Engineer: The target is the ribonuclease VapC from an unclassified Sulfurimonas: MALLIDTCIIIDYLRGNSKIDLSKEEILINPVVELEILQGVRNKREQKDALRLMESFGHLEYSTQCFNLAKILILRYSLSHSLKLPDALIAASCLIYDLPLWTYNTKDFAYIEGMRIYQEGNDDGK

The starting nanobody, numbered sequentially along its chain, is: EVQLVESGGGLVQAGGSLRLSCVASGITLSKKVNAWYRQPPGNERDWVATIYIEWTGYADSVKGRFTVSRDNAKNTLYLQMNSLEPEDTATYYCWDNKKDIWGQGTLVTVSS

Predicted complex (target, then binder):
């Protein structure tokens, strides 16, 4: 299954803090997630590891349409739910490309109508 | 087969109005995101309008003049174009996010 993966999961994976299996799914990122990962590394070794890992991911373009949907999301949700700019940009990609989002921060996205949240380990065997 | 078919284009004088339709067949239009684009002669395809659920967004050049809407019961996306200007001359395309599907386009020509 193809899914967009949020920064927090990749940073946690790079630091060995989780047992997630990235090989089970087709992993996609957008430019926002890519830049947040690169901003979040602590040293040149992590940077090299992050770059190498992201070579195995699909990389989505960030189109003018994605930016305009992000504006709509901010207008809709920023005052009511404190939707932050990076989250709006990530959510717009999910909606435009019709992809579930894999994130630890489900509360930051679940209120956005049309969003699908990937739930690791909640496979009911079907 | 899955198709998006635009219609309603034609020749119109500046200041006039047209309503474009885009009918989906072989697929149900997404309840999430649809859009209109246009390609002026000799230029790249430009974003015009997006509808997200019930919320809409517009390029600055058409805001206040164009209205995007969707009728889910008729599986149809609409673009109401008012106060048309010669720079609105283009082939207009509809788009659905479910499979990144494009229509074949409908030509709008606005004469002065």
């Amino acid at each position: 299954m193809a899914l967009l993966i949020d920064t927090c999961i990749i940073i946690d994976y790079l630091r060995g803090n989780s047992k997630i299996d990235l090989s089970k799914e087709e992993i996609l990122i957008n430019p926002v997630v890519e830049l947040e990962i690169l901003q979040g590394v602590r040293n040149k070794r992590e940077q090299k590891d992050a770059l190498r890992l992201m070579e195995s991911f699909g990389h989505l373009e960030y189109s003018t349409q994605c930016f305009n949907l992000a504006k709509i999301l901010i207008l809709r949700y920023s005052l009511s739910h404190s939707l932050k700019l990076p989250d709006a940009l990530i959510a717009a990609s999910c909606l435009i490309y019709d992809l579930p989002l894999w994130t630890y921060n489900t509360k930051d996205f679940a209120y956005i109508e049309g969003m699908r949240i990937y739930q690791e380990g909640n496979d009911d065997g079907k | 087969e899955v198709q998006l078919v635009e219609s309603g284009g034609g020749l119109v004088q500046a200041g006039g109005s047209l309503r474009l339709s885009c009918v989906a067949s072989g697929i149900t239009l997404s309840k999430k995101v649809n859009a209109w684009y246009r390609q002026p002669p000799g230029n790249e395809r430009d974003w015009v309008a997006t509808i997200y659920i019930e919320w809409t967004g517009y390029a600055d050049s058409v805001k206040g003049r164009f209205t995007v809407s969707r009728d889910n019961a008729k599986n149809t996306l609409y673009l109401q174009m008012n106060s048309l200007e010669p720079e609105d001359t283009a082939t207009y395309y509809c788009w659905d996010n479910k499979k990144d599907i494009w229509g074949q386009g409908t030509l709008v020509t606005v004469s002065s």

All structures and binding effects here are predictions from computer models, not measurements.

The first round combines S30K, K32R and I53R in the binder. How does it fare?

Analyst: It comes out far behind the starting design in the prediction, so that design remains our reference. Originally, Lys32 in CDR1 rests against target Gly114, Ile53 in CDR2 meets target Glu113, and Ser30 has no steady contact. The variant has no reliable pose. Arginine might look a good partner for Glu113, but these simultaneous changes cannot be judged separately.

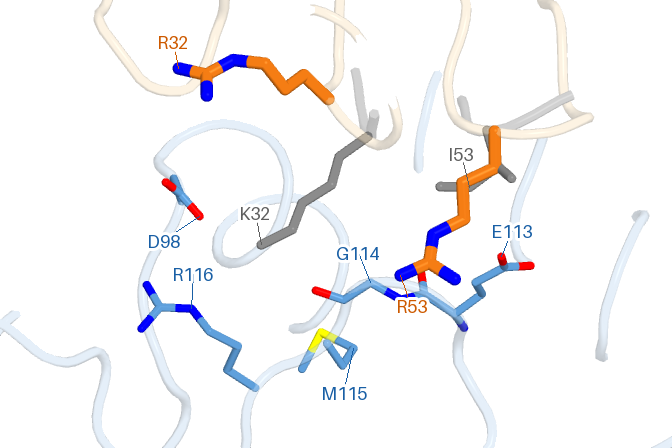
I53R and K32R laid onto the starting pose near target Glu113 and Gly114, with old side chains gray, new ones orange and target residues blue. These views use one predicted model apiece and draw its polar contacts as dashes; some don't hold up in repeat predictions, and the text doesn't count them.

Engineer: What does Y52L do in CDR2?

Analyst: The prediction puts it far behind. Binder Tyr52 lies against target Leu69, Ile72, Leu73, Tyr77, Leu95 and Glu113, and hydrogen bonds to Tyr77 and the Glu113 backbone. With leucine, the model cannot place the binder with confidence. Leucine is hydrophobic too, but probably misses the ring's reach and its hydroxyl.

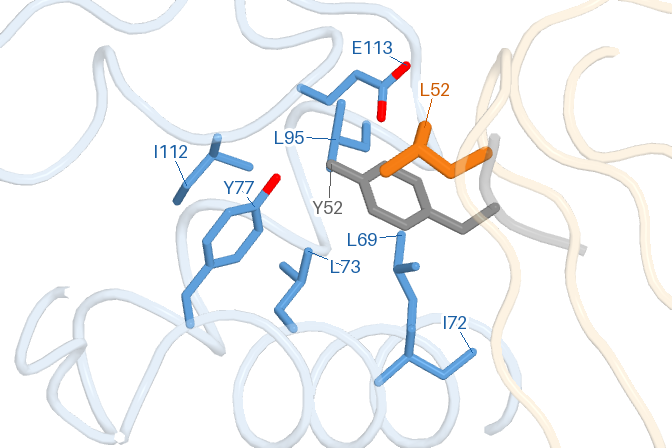
Y52L among target Leu69, Ile72, Leu73, Tyr77 and Leu95.

Engineer: And Y52W together with T56G and N97L?

Analyst: That lands far behind, with no dependable pose. Besides replacing Tyr52, it removes CDR2's Thr56, which grazes target Ile72, and CDR3's Asn97, which hydrogen bonds to the target's Leu95 backbone. Tryptophan may be too bulky, and leucine cannot make that side-chain bond, but neither effect is isolated.

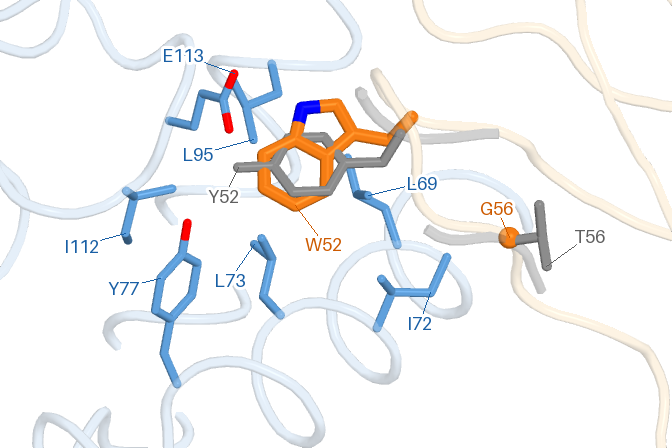
Y52W and T56G with target Leu69, Ile72, Leu73 and Tyr77.

Engineer: How about K98L in CDR3?

Analyst: It comes out behind in the prediction, and its pose is uncertain. Binder Lys98 only brushes target Asp98, so direct contact explains little. A positive charge near that acid may be useful, and leucine has none.

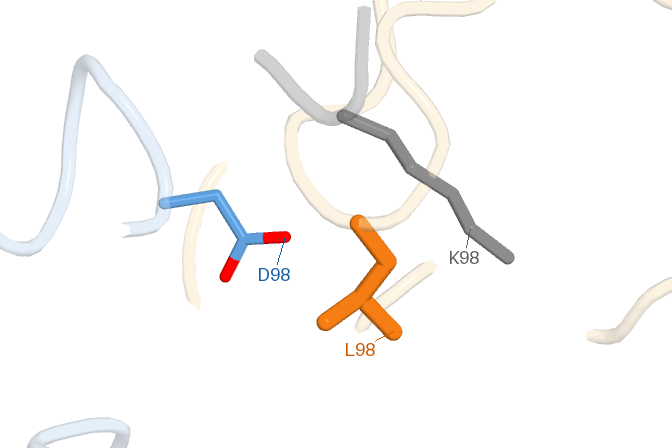
K98L beside target Asp98.

Engineer: What happens with W55D in CDR2?

Analyst: This one comes out far ahead in the prediction and becomes the reference. Binder Trp55 lies against target Ile72 and Arg76. Aspartate keeps the Ile72 contact and forms a salt bridge with Arg76, while binder Ile53 now also reaches that arginine. Complementary charge seems to serve this spot better than a large aromatic surface.

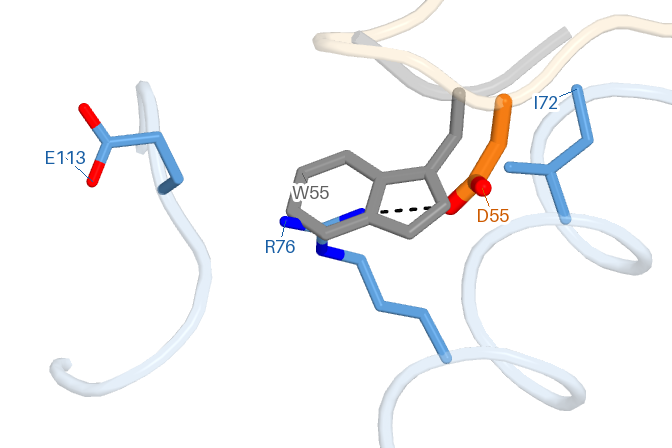
W55D with target Ile72, Arg76 and Glu113.

Engineer: With Asp55 in place, what about A35V, I53V and N97Y?

Analyst: The combination falls behind. Val35 in CDR1 touches the target only lightly, as alanine does, and Val53 keeps isoleucine's contacts with target Arg76 and Glu113. The new binder Tyr97 meets the target's own Tyr97, but Asn97's bond to the target Leu95 backbone goes, as does binder Thr50's bond to target Gln65. Target Asp98 gains a salt bridge from binder Lys32, yet also has binder Asp96's like charge nearby. The lost bonds may outweigh the gains, though no single substitution can be blamed.

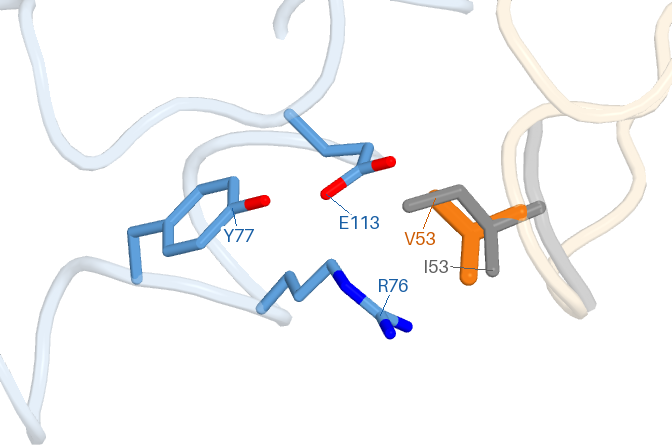
I53V near target Arg76, Tyr77 and Glu113.

Engineer: Where does T50Y leave us?

Analyst: Far behind the reference in the prediction. Thr50, in CDR2, hydrogen bonds to target Gln65, and the tyrosine variant finds no convincing placement. A large ring probably cannot fit where a short polar side chain meets the target's helix.

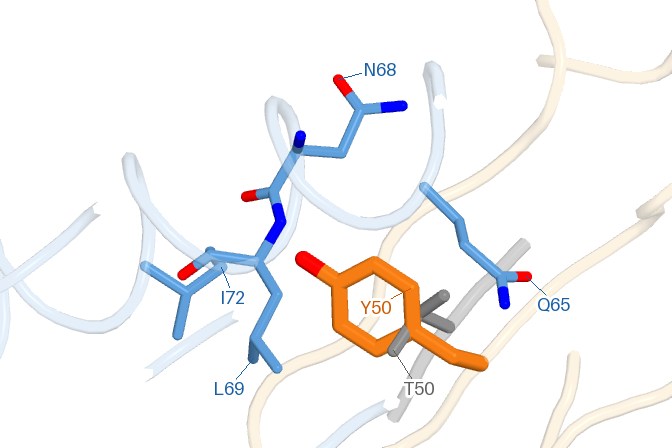
T50Y with target Gln65, Asn68, Leu69 and Ile72.

Engineer: What does the model make of Y52N?

Analyst: It comes out far behind, without a trustworthy pose. Asparagine can form hydrogen bonds, but it is likely too short and polar to cover target Leu69, Ile72, Leu73 and Leu95 while reaching the Glu113 backbone as tyrosine does.

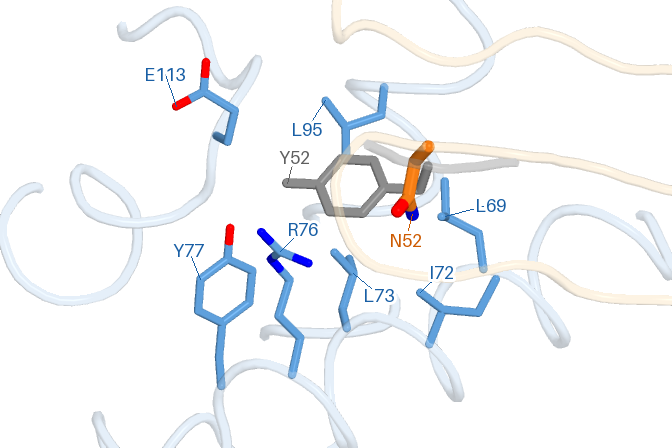
Y52N laid onto the reference pose among target Leu69, Ile72, Leu73, Leu95 and Glu113.

Engineer: And D55I?

Analyst: The prediction drops it far behind, and no clear pose emerges. Isoleucine might suit target Ile72, but it gives up the salt bridge to target Arg76. Since uncharged tryptophan does support a pose here, isoleucine's branched shape may be a further problem.

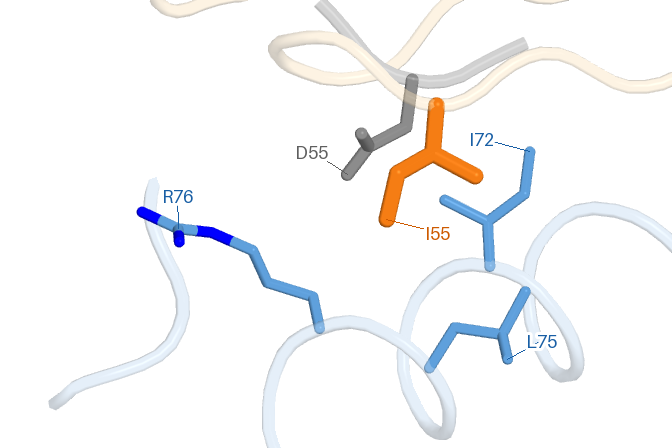
D55I near target Ile72, Leu75 and Arg76.

Engineer: What comes of G57A in CDR2?

Analyst: It comes out ahead in the prediction, so Ala57 joins Asp55 in the reference. Glycine scarcely reaches target Asn68 and Ile72, whereas alanine settles against both. Its methyl group plausibly fills a small gap. Binder Tyr52 loses its packing against target Tyr77, which the design seems able to spare.

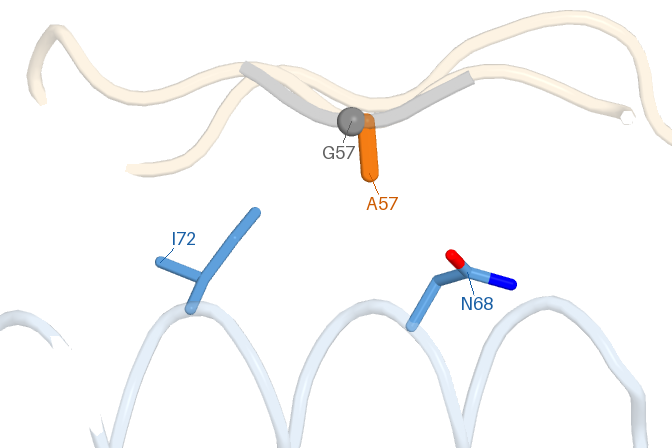
G57A beside target Asn68 and Ile72.

Engineer: How does K98R compare?

Analyst: It comes out level, so the reference keeps lysine. Arginine retains the positive charge and makes fuller contact with target Asp98, but that closer approach brings no predicted advantage.

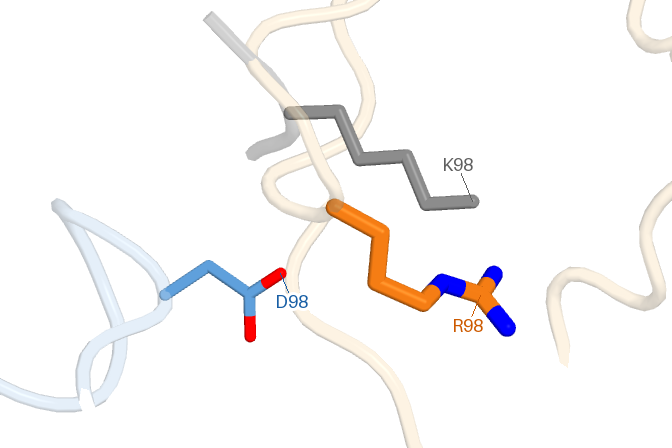
K98R next to target Asp98.

Engineer: What about V33L in CDR1?

Analyst: The two designs tie in the prediction, and the reference stays. Binder Val33 skims target Gln65, Leu69, Leu95 and Ile96. The longer leucine sits firmly against the hydrophobic Leu69, Leu95 and Ile96. That looks like a good match, and the contacts do not explain why it earns nothing.

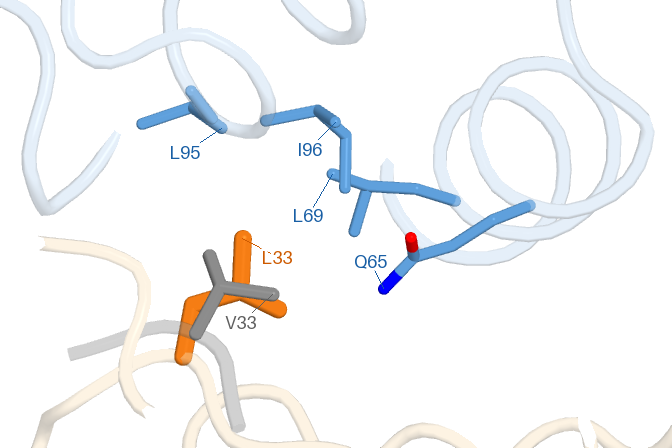
V33L with target Gln65, Leu69, Leu95 and Ile96.

Engineer: And K31G, in the same loop?

Analyst: It is neither ahead nor behind, and is not kept. Binder Lys31 has no stable target contact, and glycine only grazes target Glu113, so this side chain appears to contribute little.

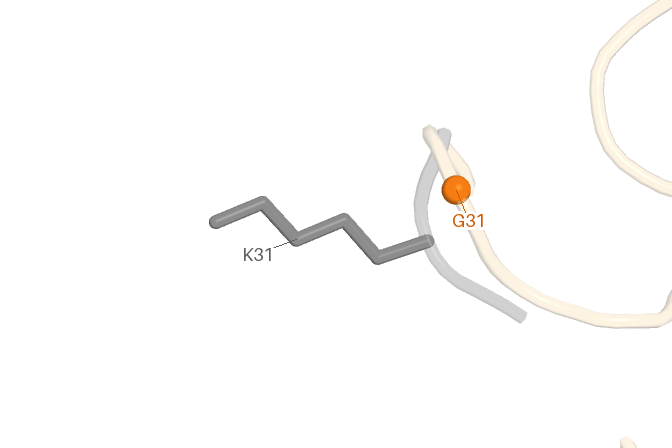
K31G, with no target residue close enough to be drawn.

Engineer: What is the result for A57L?

Analyst: It falls far behind in the prediction. Leucine still lies against target Asn68 and Ile72, but binder Tyr52 loses its packing on target Glu113. Taken with glycine and alanine, this suggests room for a methyl group, while a larger side chain may push CDR2 out of position.

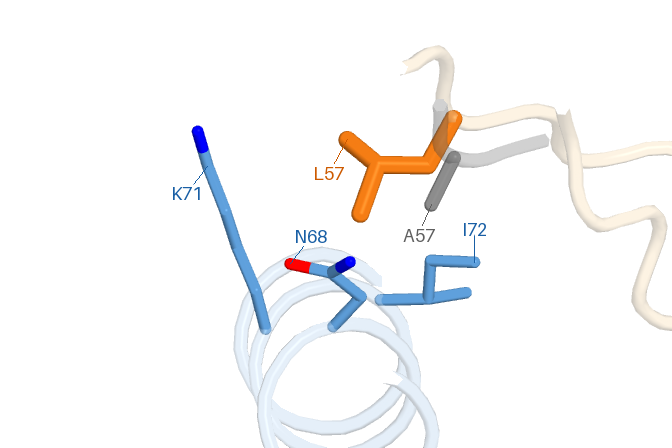
A57L near target Asn68, Lys71 and Ile72.

Engineer: How do V33P, A35Y and T56L fare together?

Analyst: They come out far behind. Pro33 presses against target Leu95 and Tyr35 against target Gln65 and Ile96, where the old residues touch only lightly, while Leu56 remains marginal. Binder Lys98 also gains a backbone bond to target Asp98. However, binder Thr50 loses its bond to Gln65, and binder Trp95 loses Ile96. The new side chains may displace established contacts, but their individual effects are unresolved.

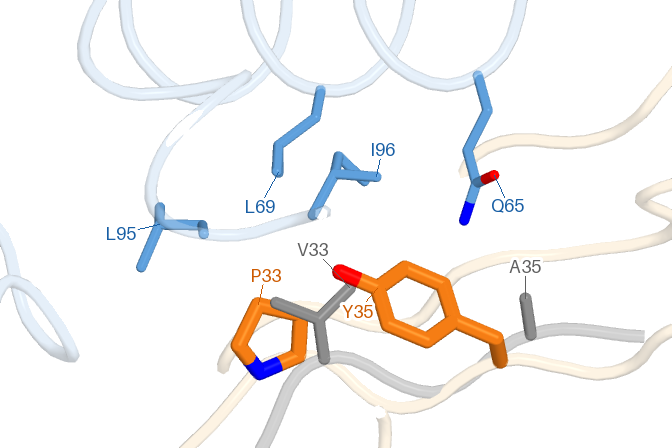
A35Y and V33P with target Gln65, Leu69, Leu95 and Ile96.

Engineer: What if V33L and K98R are combined with K99G?

Analyst: That comes out ahead in the prediction, and all three enter the reference. Leu33 again lies against target Leu69, Leu95 and Ile96, while Arg98 only brushes target Asp98. In CDR3, Lys99's faint contact with target Tyr97 gives way to a backbone hydrogen bond from Gly99 to Asp98. Glycine's flexibility may permit that bond. The other substitutions are neutral alone, but K99G is never tested separately, so the gain belongs to the combination.

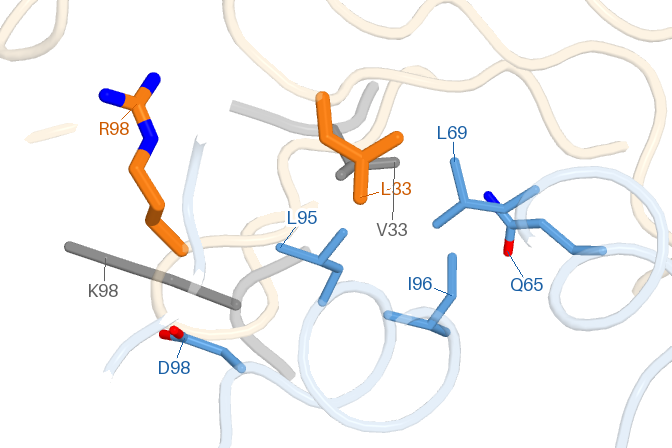
V33L and K98R with target Leu69, Leu95, Ile96 and Asp98.

Engineer: What does Y58F change?

Analyst: The prediction leaves it level, and tyrosine stays. Either ring at this CDR2 position just brushes target Asn68, so the hydroxyl seems dispensable. Binder Leu33 loses its contact with target Ile96 without an evident cost.

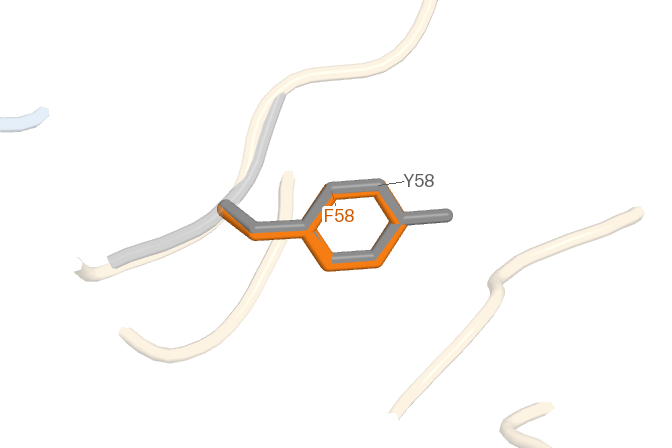
Y58F, with no target residue near enough to be shown.

Engineer: And Y52D?

Analyst: It trails far behind, with no credible pose. Aspartate would put a short, charged group against the target's hydrophobic patch and near the acidic Glu113. It probably replaces neither tyrosine's packing nor its hydrogen bond to that residue's backbone.

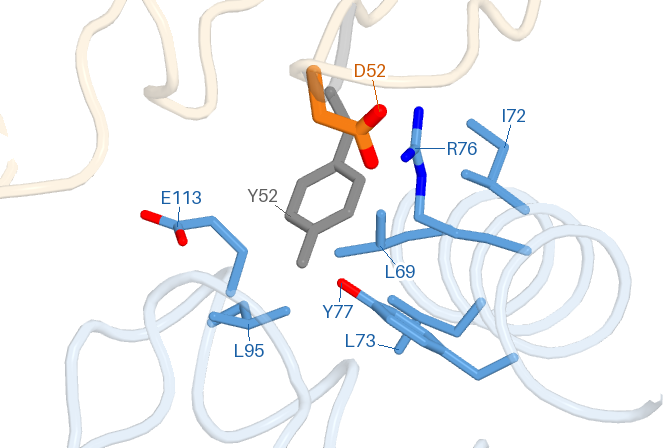
Y52D laid onto the reference pose near target Leu69, Ile72, Leu73, Leu95 and Glu113.

Engineer: How does T56N come out?

Analyst: Even with the reference, which keeps threonine. Both small polar residues have only glancing contact with target Ile72, so the exchange changes little.

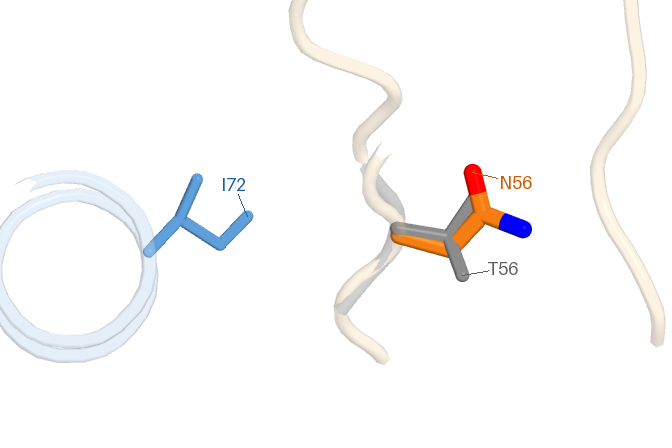
T56N beside target Ile72.

Engineer: Which design is best overall?

Analyst: The one carrying V33L, W55D, G57A, K98R and K99G. It comes out far ahead of the start in the prediction, with a confidently modelled interface. Its sequence is: EVQLVESGGGLVQAGGSLRLSCVASGITLSKKLNAWYRQPPGNERDWVATIYIEDTAYADSVKGRFTVSRDNAKNTLYLQMNSLEPEDTATYYCWDNRGDIWGQGTLVTVSS

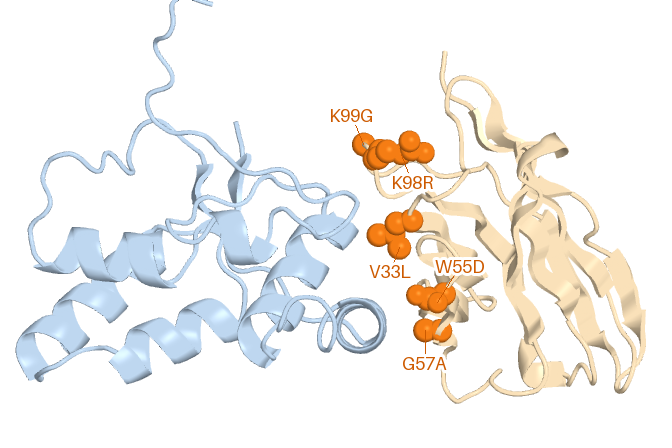
The whole final complex, with the target pale blue, the binder pale orange and side chains that differ from the start as orange spheres.

Engineer: What does this target want from a binder?

Analyst: The predictions favor a closely fitted CDR2. Binder Tyr52 is central, covering target Leu69, Ile72, Leu73 and Leu95 while bonding to the Glu113 backbone, and every variant that replaces it falls far behind. Around it, they favor an acidic Asp55 facing target Arg76, a small Ala57 against target Asn68 and Ile72, and a compact, polar Thr50 bonding to target Gln65.

In the final model, binder Leu33 and Trp95 add hydrophobic contact around target Ile96, while Asn97 bonds to the target Leu95 backbone and Gly99 to target Asp98. Binder Lys32 pairs with target Glu113, and framework Tyr37 and Trp47 lie along the helix bearing target Gln65, though these contacts are not tested individually. Position 98 of the binder does better with a positive side chain, while positions 31, 56 and 58 tolerate the changes tried.

The predictions argue against bulk at binder positions 50 and 57, hydrophobic replacements for Asp55 or the basic residue at 98, and new packing that costs existing hydrogen bonds.